# Side-chain variants of a minibinder against a response regulator

The target is a response regulator transcription factor from the Rhizobium/Agrobacterium group.

Target sequence: MASQSPAPQQTVHLVESDLASRAAVARLLRDNGYDVAEYDDSEEFASAADEPRAGCVVISADQGSMDRGMIRDQPGAPLPVIYVSQVDDVRASVEAMKSGAVDFLLKPIDKHALLRAVAAAFELDHRERSAFIARQSIRSCAVSLTPRERQVFEAVTSGLMNKVIAYDLGISEIMVKVHRGRVMRKMNSRTLPDLVRKYDVLQQTLAESTELRKITALN

Starting binder sequence: PSPDERVKEQMRRYARSKGRDVEFSPPFETILEYLSPRTTFQLFERALDNGDEELLRYFVKPQN

In silico complex, binder last:
């Protein structure tokens, strides 16, 4: 039984190519109790991830939105992003915030503004990660269903009576009850309302993933 | 006063210190919707200090 699922380490992932700026920000964050992982660019950040990461990203926005795709296409839950920039680009800063950045800070970085943004990003990460883990658990349970069990799962959550399900699937009502029991067990649901909730989560998660890809492609 | 009104007053005060009377532009409401008051003022301050009239049009109407 695979049980290696340690709590993700919450780290500030600092992406900055300028060594002096990176060292100063890293020191500031470490002096305030944060764990810091340092990267030269978004490509190094993207290539370093063998496992899902927790925390937030602080990234220098020296060049447009291309780095954003590399940050968002990470394993696991997406990390909240704080941009820092020495370039005065109002359009880019507004677009970064429209795309869901936690904050956009100008260099030289104000200590209190950075620490406040990081604290907010960690709170967001914790909330979003908890929700992501819950959805992944439901998805994992659903993978264990047989094709027949999936048919019964959909029919039951649609509100069909066992008699109707039996007719539709060409099996006995007794077999519907057996499959329904197996679905309830495999989905870790004790009640029909809980099973319906999990079905809705599975359907909603698929729709959201498709929509996010469309929005990201249009940027 | 609201945070938005406080930053507007801060911007007016700073512009007057540089000898400029300002009137906020229509795009400025979009900026206030998305950017923090701190970042908003910093961008305005830098645009004004550098004489960047193109950047200033995000915040204020052009001077005659």
């Amino acid at each position: 039984m695979a049980s290696q699922s340690p709590a993700p380490q919450q780290t500030v992932h600092l992406v900055e190519s300028d060594l002096a700026s990176r060292a100063a920000v890293a020191r500031l964050l470490r002096d305030n109790g944060y764990d810091v992982a340092e990267y030269d660019d978004s490509e190094e950040f993207a290539s370093a991830a063998d496992e899902p990461r927790a925390g937030c990203v602080v990234i220098s926005a020296d060049q447009g939105s291309m780095d954003r795709g590399m940050i968002r296409d990470q394993p696991g839950a997406p990390l909240p992003v704080i941009y820092v920039s020495q370039v005065d680009d109002v359009r880019a800063s507004v677009e970064a915030m429209k795309s869901g950045a936690v904050d956009f800070l100008l260099k030289p970085i104000d200590k209190h503004a950075l620490l406040r943004a990081v604290a907010a990003a960690f709170e967001l990460d914790h909330r979003e990660r908890s929700a992501f883990i819950a959805r992944q658990s439901i998805r994992s349970c659903a993978v264990s269903l047989t094709p027949r069990e999936r048919q019964v799962f959909e029919a039951v959550t649609s509100g069909l009576m066992n008699k109707v399900i039996a007719y539709d699937l060409g099996i006995s009502e007794i077999m519907v009850k057996v499959h329904r029991g197996r679905v309830m067990r495999k989905m870790n649901s004790r009640t029909l309302p809980d099973l319906v909730r999990k079905y809705d989560v599975l359907q909603q998660t698929l729709a959201e993933s498709t929509e996010l890809r469309k929005i990201t492609a249009l940027n | 006063p609201s945070p938005d009104e406080r930053v507007k007053e801060q911007m007016r005060r700073y512009a007057r210190s540089k000898g400029r009377d300002v009137e906020f532009s229509p795009p400025f409401e979009t900026i206030l919707e998305y950017l923090s008051p701190r970042t908003t003022f910093q961008l305005f301050e830098r645009a004004l200090d550098n004489g960047d009239e193109e950047l200033l049009r995000y915040f204020v109407k052009p001077q005659n």

All structures and changes in binding described here are computational predictions, not measurements.

## 1. Arg46Gln

The first design replaces Arg46, in the binder's third helix, with glutamine. The arginine lies against target Asp88 and Leu106, forms a salt bridge with that aspartate and hydrogen-bonds to the backbone of target Lys107.

The swap is computed to be strongly unfavorable, and the starting sequence remains the working design. The variant cannot be placed reliably on the target. Glutamine is shorter and uncharged, so it probably cannot serve both polar partners as arginine does.

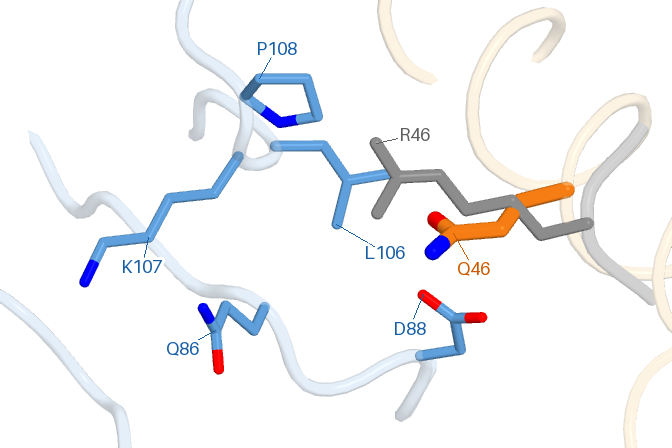
Arg46Gln, with the old side chain in gray, the new one in orange, and target residues including Asp88, Leu106 and Lys107 in blue. These views use one predicted model apiece and draw its polar contacts as dashes; some don't hold up in repeat predictions, and the text doesn't count them.

## 2. Leu43Ile

One helical turn away, binder Leu43 rests on target Asp88, Val90 and Leu106. Exchanging it for isoleucine gives a design that is inferior by the score, so leucine stays.

No dependable binding geometry emerges. Since the two residues are hydrophobic isomers, shape is the likely difference: isoleucine branches nearer the backbone and may fit this surface less well.

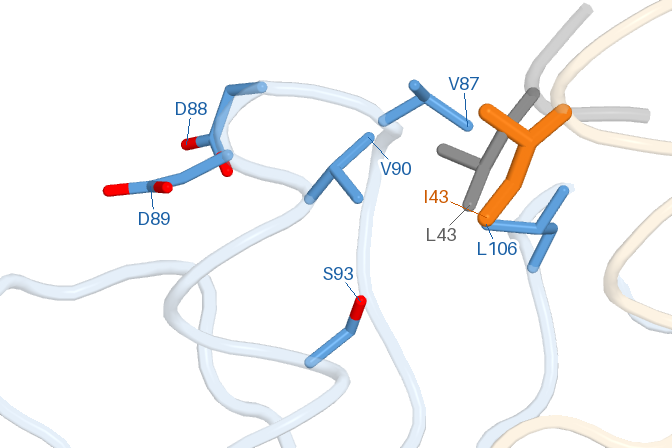
Leu43Ile beside target Asp88, Val90, Ser93 and Leu106.

## 3. Leu55His

In the binder's fourth helix, histidine takes the place of Leu55, whose only target contact is Val90. The change is computed to be favorable and enters the working design.

His55 still touches Val90 and adds a hydrogen bond to the backbone of target Asp88. The gain plausibly comes from giving this loop a polar partner, which a leucine side chain cannot provide.

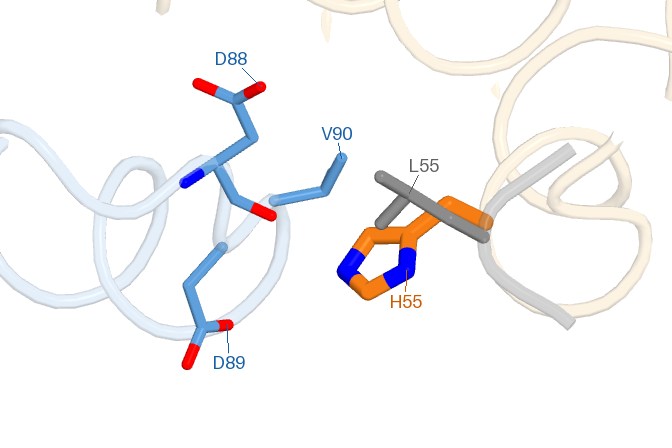
Leu55His with target Asp88, Asp89 and Val90.

## 4. Tyr58Asp

Binder Tyr58, also in the fourth helix, leans on target Val90 and here becomes aspartate. By the score, this design is inferior to the working design, and it is set aside.

Asp58 reaches Val90, but binder His55 loses its packing against that residue. A short, charged side chain probably covers the hydrophobic valine less well than an aromatic ring.

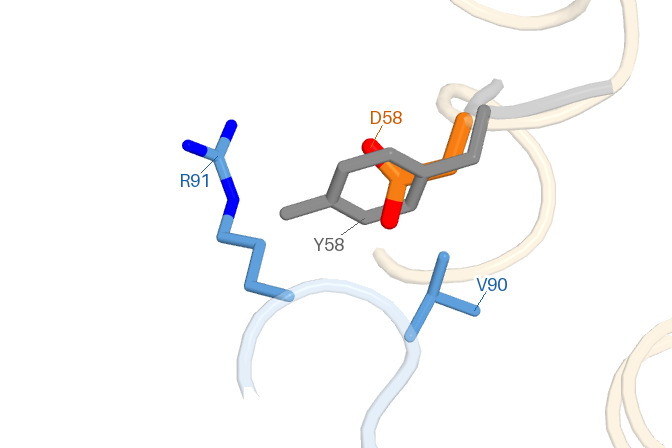
Tyr58Asp next to target Val90 and Arg91.

## 5. Leu43Val

This swap shortens binder Leu43, the neighbor of target Asp88, Val90 and Leu106, to valine. The result is far inferior by the score, and Leu43 is retained.

The predicted complex is too uncertain for its contacts to be read. Valine shares isoleucine's early branching and has one carbon fewer, which suggests that both reach and shape matter here.

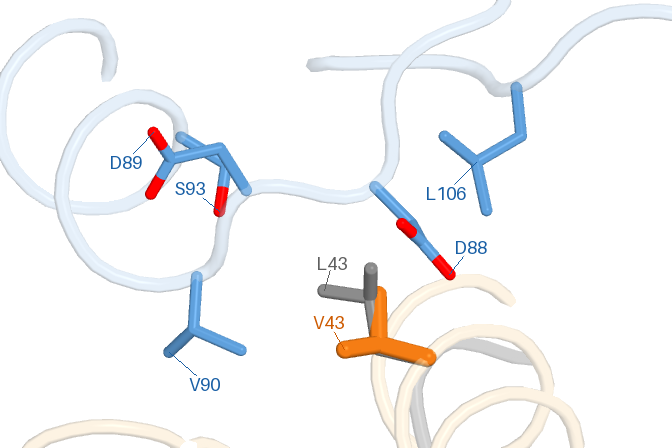
Leu43Val among target Asp88, Val90, Ser93 and Leu106.

## 6. Arg46Gln with His55 present

Arg46Gln is now applied to the working design that carries His55. Binder Arg46 still pairs with target Asp88, touches Leu106 and bonds to the Lys107 backbone.

The swap is computed to be highly unfavorable and is dropped. As in design 1, no credible bound arrangement is found, so the hydrogen bond from His55 apparently cannot compensate for losing the arginine.

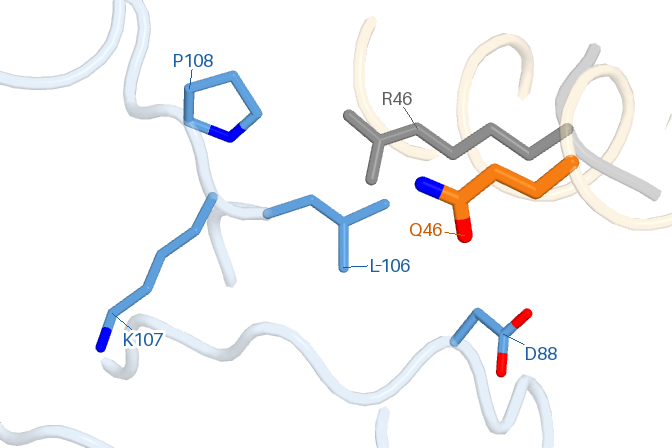
Arg46Gln with target Asp88, Leu106, Lys107 and Pro108.

## 7. Tyr34Glu and His55Arg

Two binder swaps, Tyr34Glu and His55Arg, come together. Tyr34, in the second helix, spans target Val94, Met97 and Lys98, while His55 touches Val90 and bonds to the Asp88 backbone. The pair is inferior by the score, and neither swap is kept.

Glu34 contacts Val94 and Lys98 but misses Met97. Arg55 keeps the backbone bond and lies against Asp88 instead of Val90. Both give up a hydrophobic contact, so either or both could be responsible.

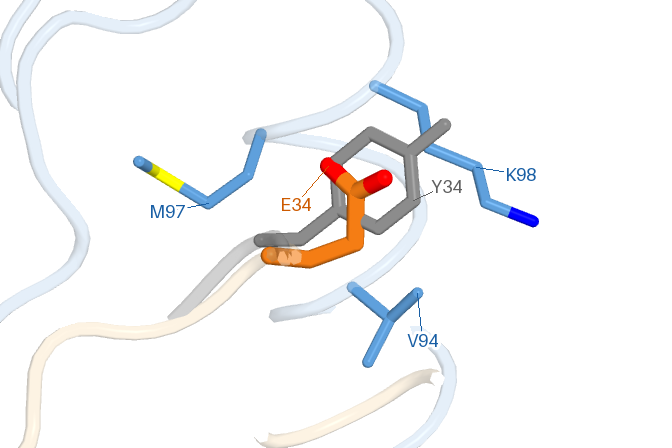
Tyr34Glu facing target Val94, Met97 and Lys98.

## 8. Ile31Trp and His55Tyr

Binder Ile31, in the second helix, only grazes target Val90 and Val94 and becomes tryptophan. At the same time, tyrosine replaces binder His55, the partner of Val90 and the Asp88 backbone.

This combination is computed to be very unfavorable, leaving the working design unchanged. The binder's position on the target becomes uncertain. Larger rings may crowd the region around Val90, although the effects of the two swaps cannot be separated.

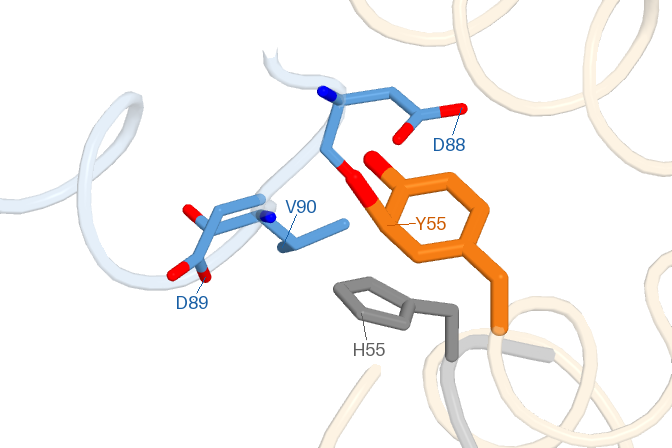
His55Tyr near target Asp88, Asp89 and Val90.

## 9. Tyr58Phe

Tyr58Phe removes the hydroxyl from a binder ring that sits against target Val90. The two designs are about level by the score, and tyrosine stays.

Phe58 preserves the Val90 contact and also meets target Arg91. The ring therefore seems to be the useful part of this residue, with the hydroxyl contributing little.

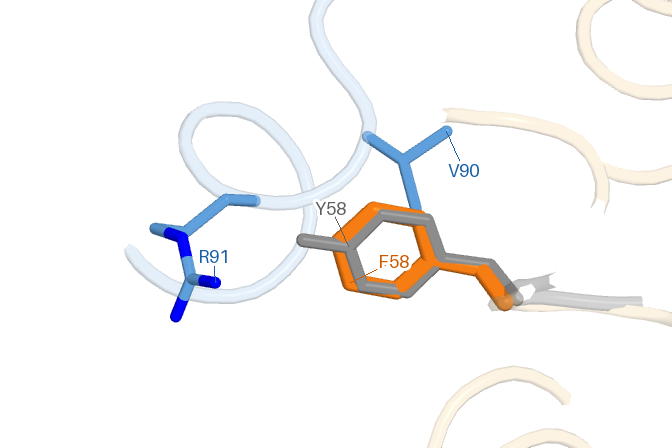
Tyr58Phe alongside target Val90 and Arg91.

## 10. Tyr58Asn

Asparagine next replaces binder Tyr58 at its contact with target Val90. The swap is computed to be unfavorable and is not carried forward.

Asn58 still touches Val90, so the contacts alone do not explain the loss. Because neutral asparagine and charged aspartate both fall short while phenylalanine holds level, the missing aromatic surface is a likelier cause than charge alone.

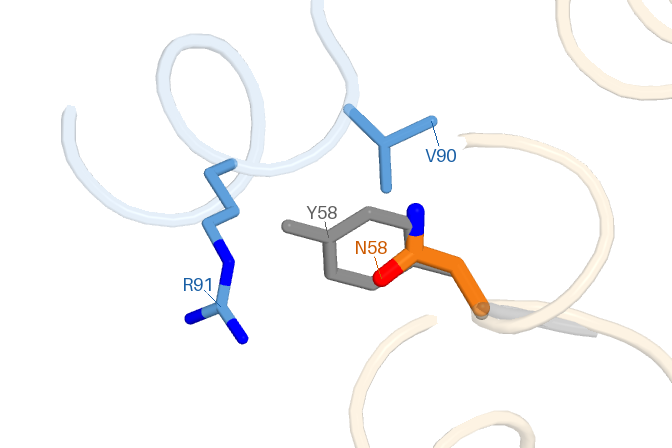
Tyr58Asn with target Val90 and Arg91.

## 11. Ser36Asn

Binder Ser36, in the loop between the second and third helices, makes only marginal contact with target Asp103. Its replacement by asparagine is computed to be roughly neutral, and the working design keeps serine.

Asn36 does form a hydrogen bond to Asp103. That bond may merely repay the cost of displacing water from the two polar groups.

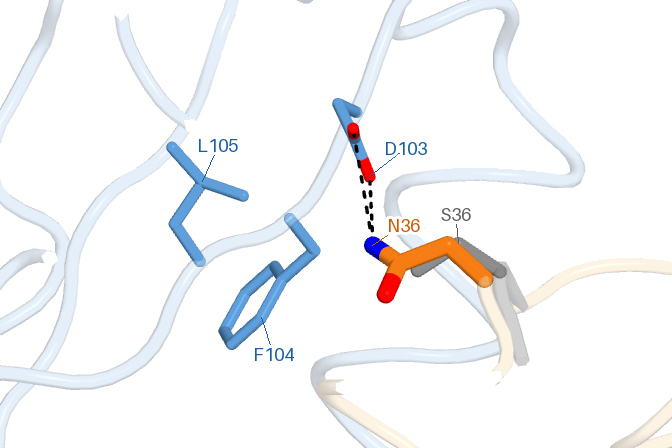
Ser36Asn beside target Asp103, Phe104 and Leu105.

## 12. Thr30Glu and Ile31Val

Thr30Glu and Ile31Val alter adjacent positions in the binder's second helix. Thr30 has no consistent target contact, and Ile31 just brushes target Val90 and Val94. Superior by the score, the double variant becomes the working design.

Glu30 reaches target Val94 and Lys98, forming a salt bridge with the lysine, while Val31 remains as peripheral as isoleucine was. The new charge pair is a plausible explanation, but neither swap is tested alone, so the credit belongs to the combination.

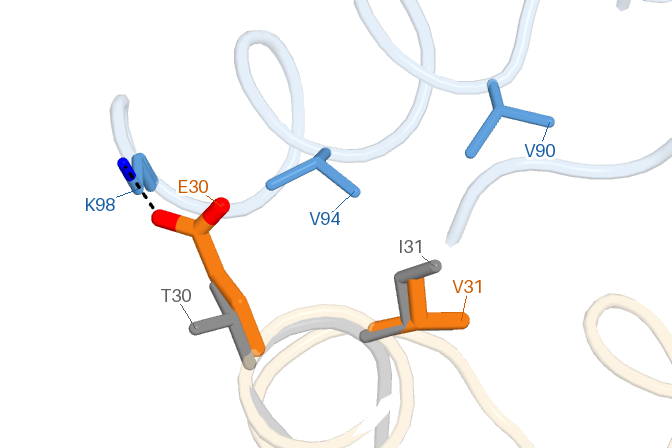
Thr30Glu and Ile31Val opposite target Val90, Val94 and Lys98.

## 13. His55Gln

Glutamine is substituted for binder His55, which rests on target Val90 and bonds to the Asp88 backbone. This swap is computed to be favorable and joins Glu30 and Val31 in the working design.

Gln55 trades those contacts for a hydrogen bond to the Val90 backbone, and binder Tyr58 gains contact with target Arg91. The flexible amide may find better bonding geometry while letting the nearby ring settle against the target.

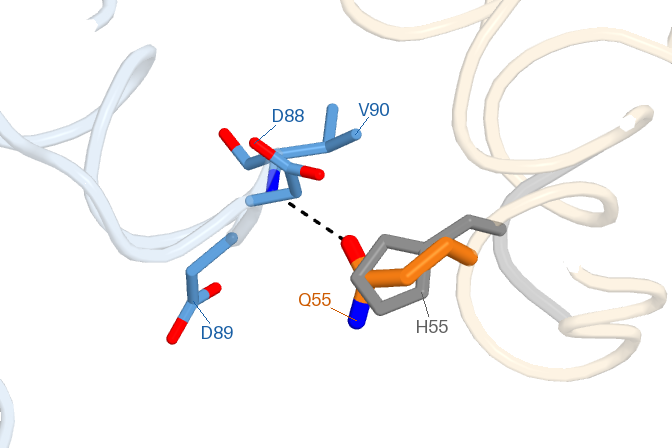
His55Gln next to target Asp88, Asp89 and Val90.

## 14. Gln55Lys

Binder Gln55, hydrogen-bonded to the backbone of target Val90, is changed to lysine. The score places this design as inferior, so glutamine remains.

Lys55 bonds to the backbone of target Asp88 instead and makes no salt bridge, despite the acidic residues in this loop. Its charge may be costly to hold at the interface without a direct partner, and the lost Val90 bond may also matter.

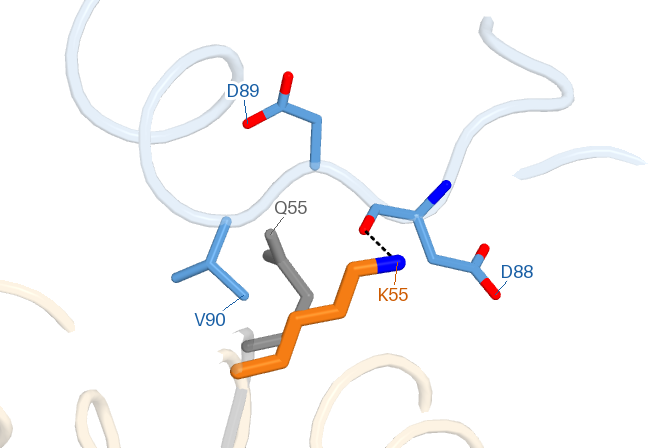
Gln55Lys with target Asp88, Asp89 and Val90.

## 15. Thr39Ser and Leu43Val

Thr39Ser and Leu43Val each trim a side chain in the binder's third helix. Thr39 hydrogen-bonds to the backbone of target Phe104, and Leu43 contacts target Asp88, Val90 and Leu106. Together the swaps are computed to be strongly unfavorable, and both are discarded.

Ser39 keeps the backbone bond, but Val43 touches only Asp88. Elsewhere on the binder, Gln42 loses target Leu106, Arg46 loses its salt bridge, and Asp52 comes near the like-charged target Asp88. New hydrogen bonds, from Arg46 to the backbone of target Gln86 and from the backbone of binder Ala47 to Asp88, apparently do not compensate. Design 5 suggests that Leu43Val could account for the loss, leaving the effect of Thr39Ser unknown.

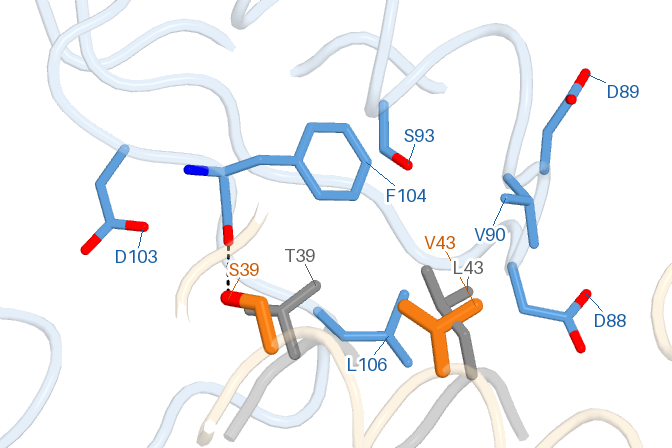
Thr39Ser and Leu43Val with target Asp88, Val90, Phe104 and Leu106.

## What the predictions favor

The best design overall is design 13, which differs from the start by Thr30Glu, Ile31Val and Leu55Gln. It is far superior to the starting binder by the score, and its interface is predicted with confidence.

Final binder sequence: PSPDERVKEQMRRYARSKGRDVEFSPPFEEVLEYLSPRTTFQLFERALDNGDEEQLRYFVKPQN

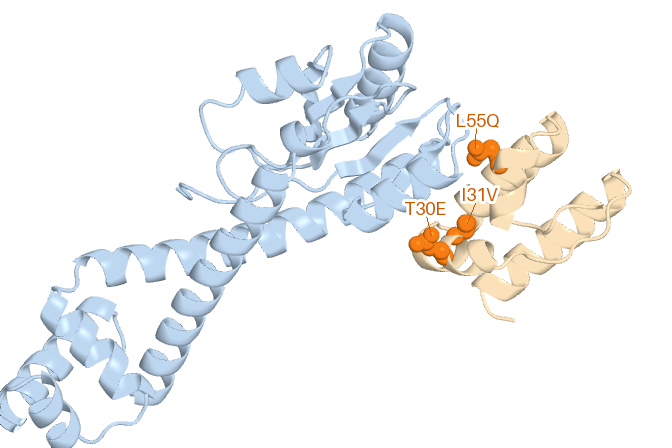
The final complex, with the target in pale blue, the binder in pale orange and the side chains that differ from the start as orange spheres.

The predictions favor a binder that covers the target's hydrophobic residues and pairs with the charges around them. The clearest requirements are leucine at binder position 43, between target Val90 and Leu106, and arginine at 46, linking target Asp88 to the Lys107 backbone. Position 58 prefers an aromatic ring, either tyrosine or phenylalanine. Position 55 does best with a neutral, medium-sized side chain that hydrogen-bonds to the target backbone, glutamine ranking above histidine. Glutamate at 30, opposite target Lys98, is favored together with valine at 31.

Other binder residues complete the modelled interface but are not varied individually. Tyr34, Leu35 and Phe59 cover the target helix from Val90 to Lys98, while Arg38, Thr39 and Gln42 meet target Asp110, the Phe104 backbone and Leu106, respectively.

The predictions argue against β-branched residues at binder position 43, glutamine at 46, small polar residues at 58 and lysine at 55. They also disfavor larger rings introduced together at 31 and 55, and Glu34 combined with Arg55. An extra hydrogen bond, as at position 36, does not by itself ensure better predicted binding.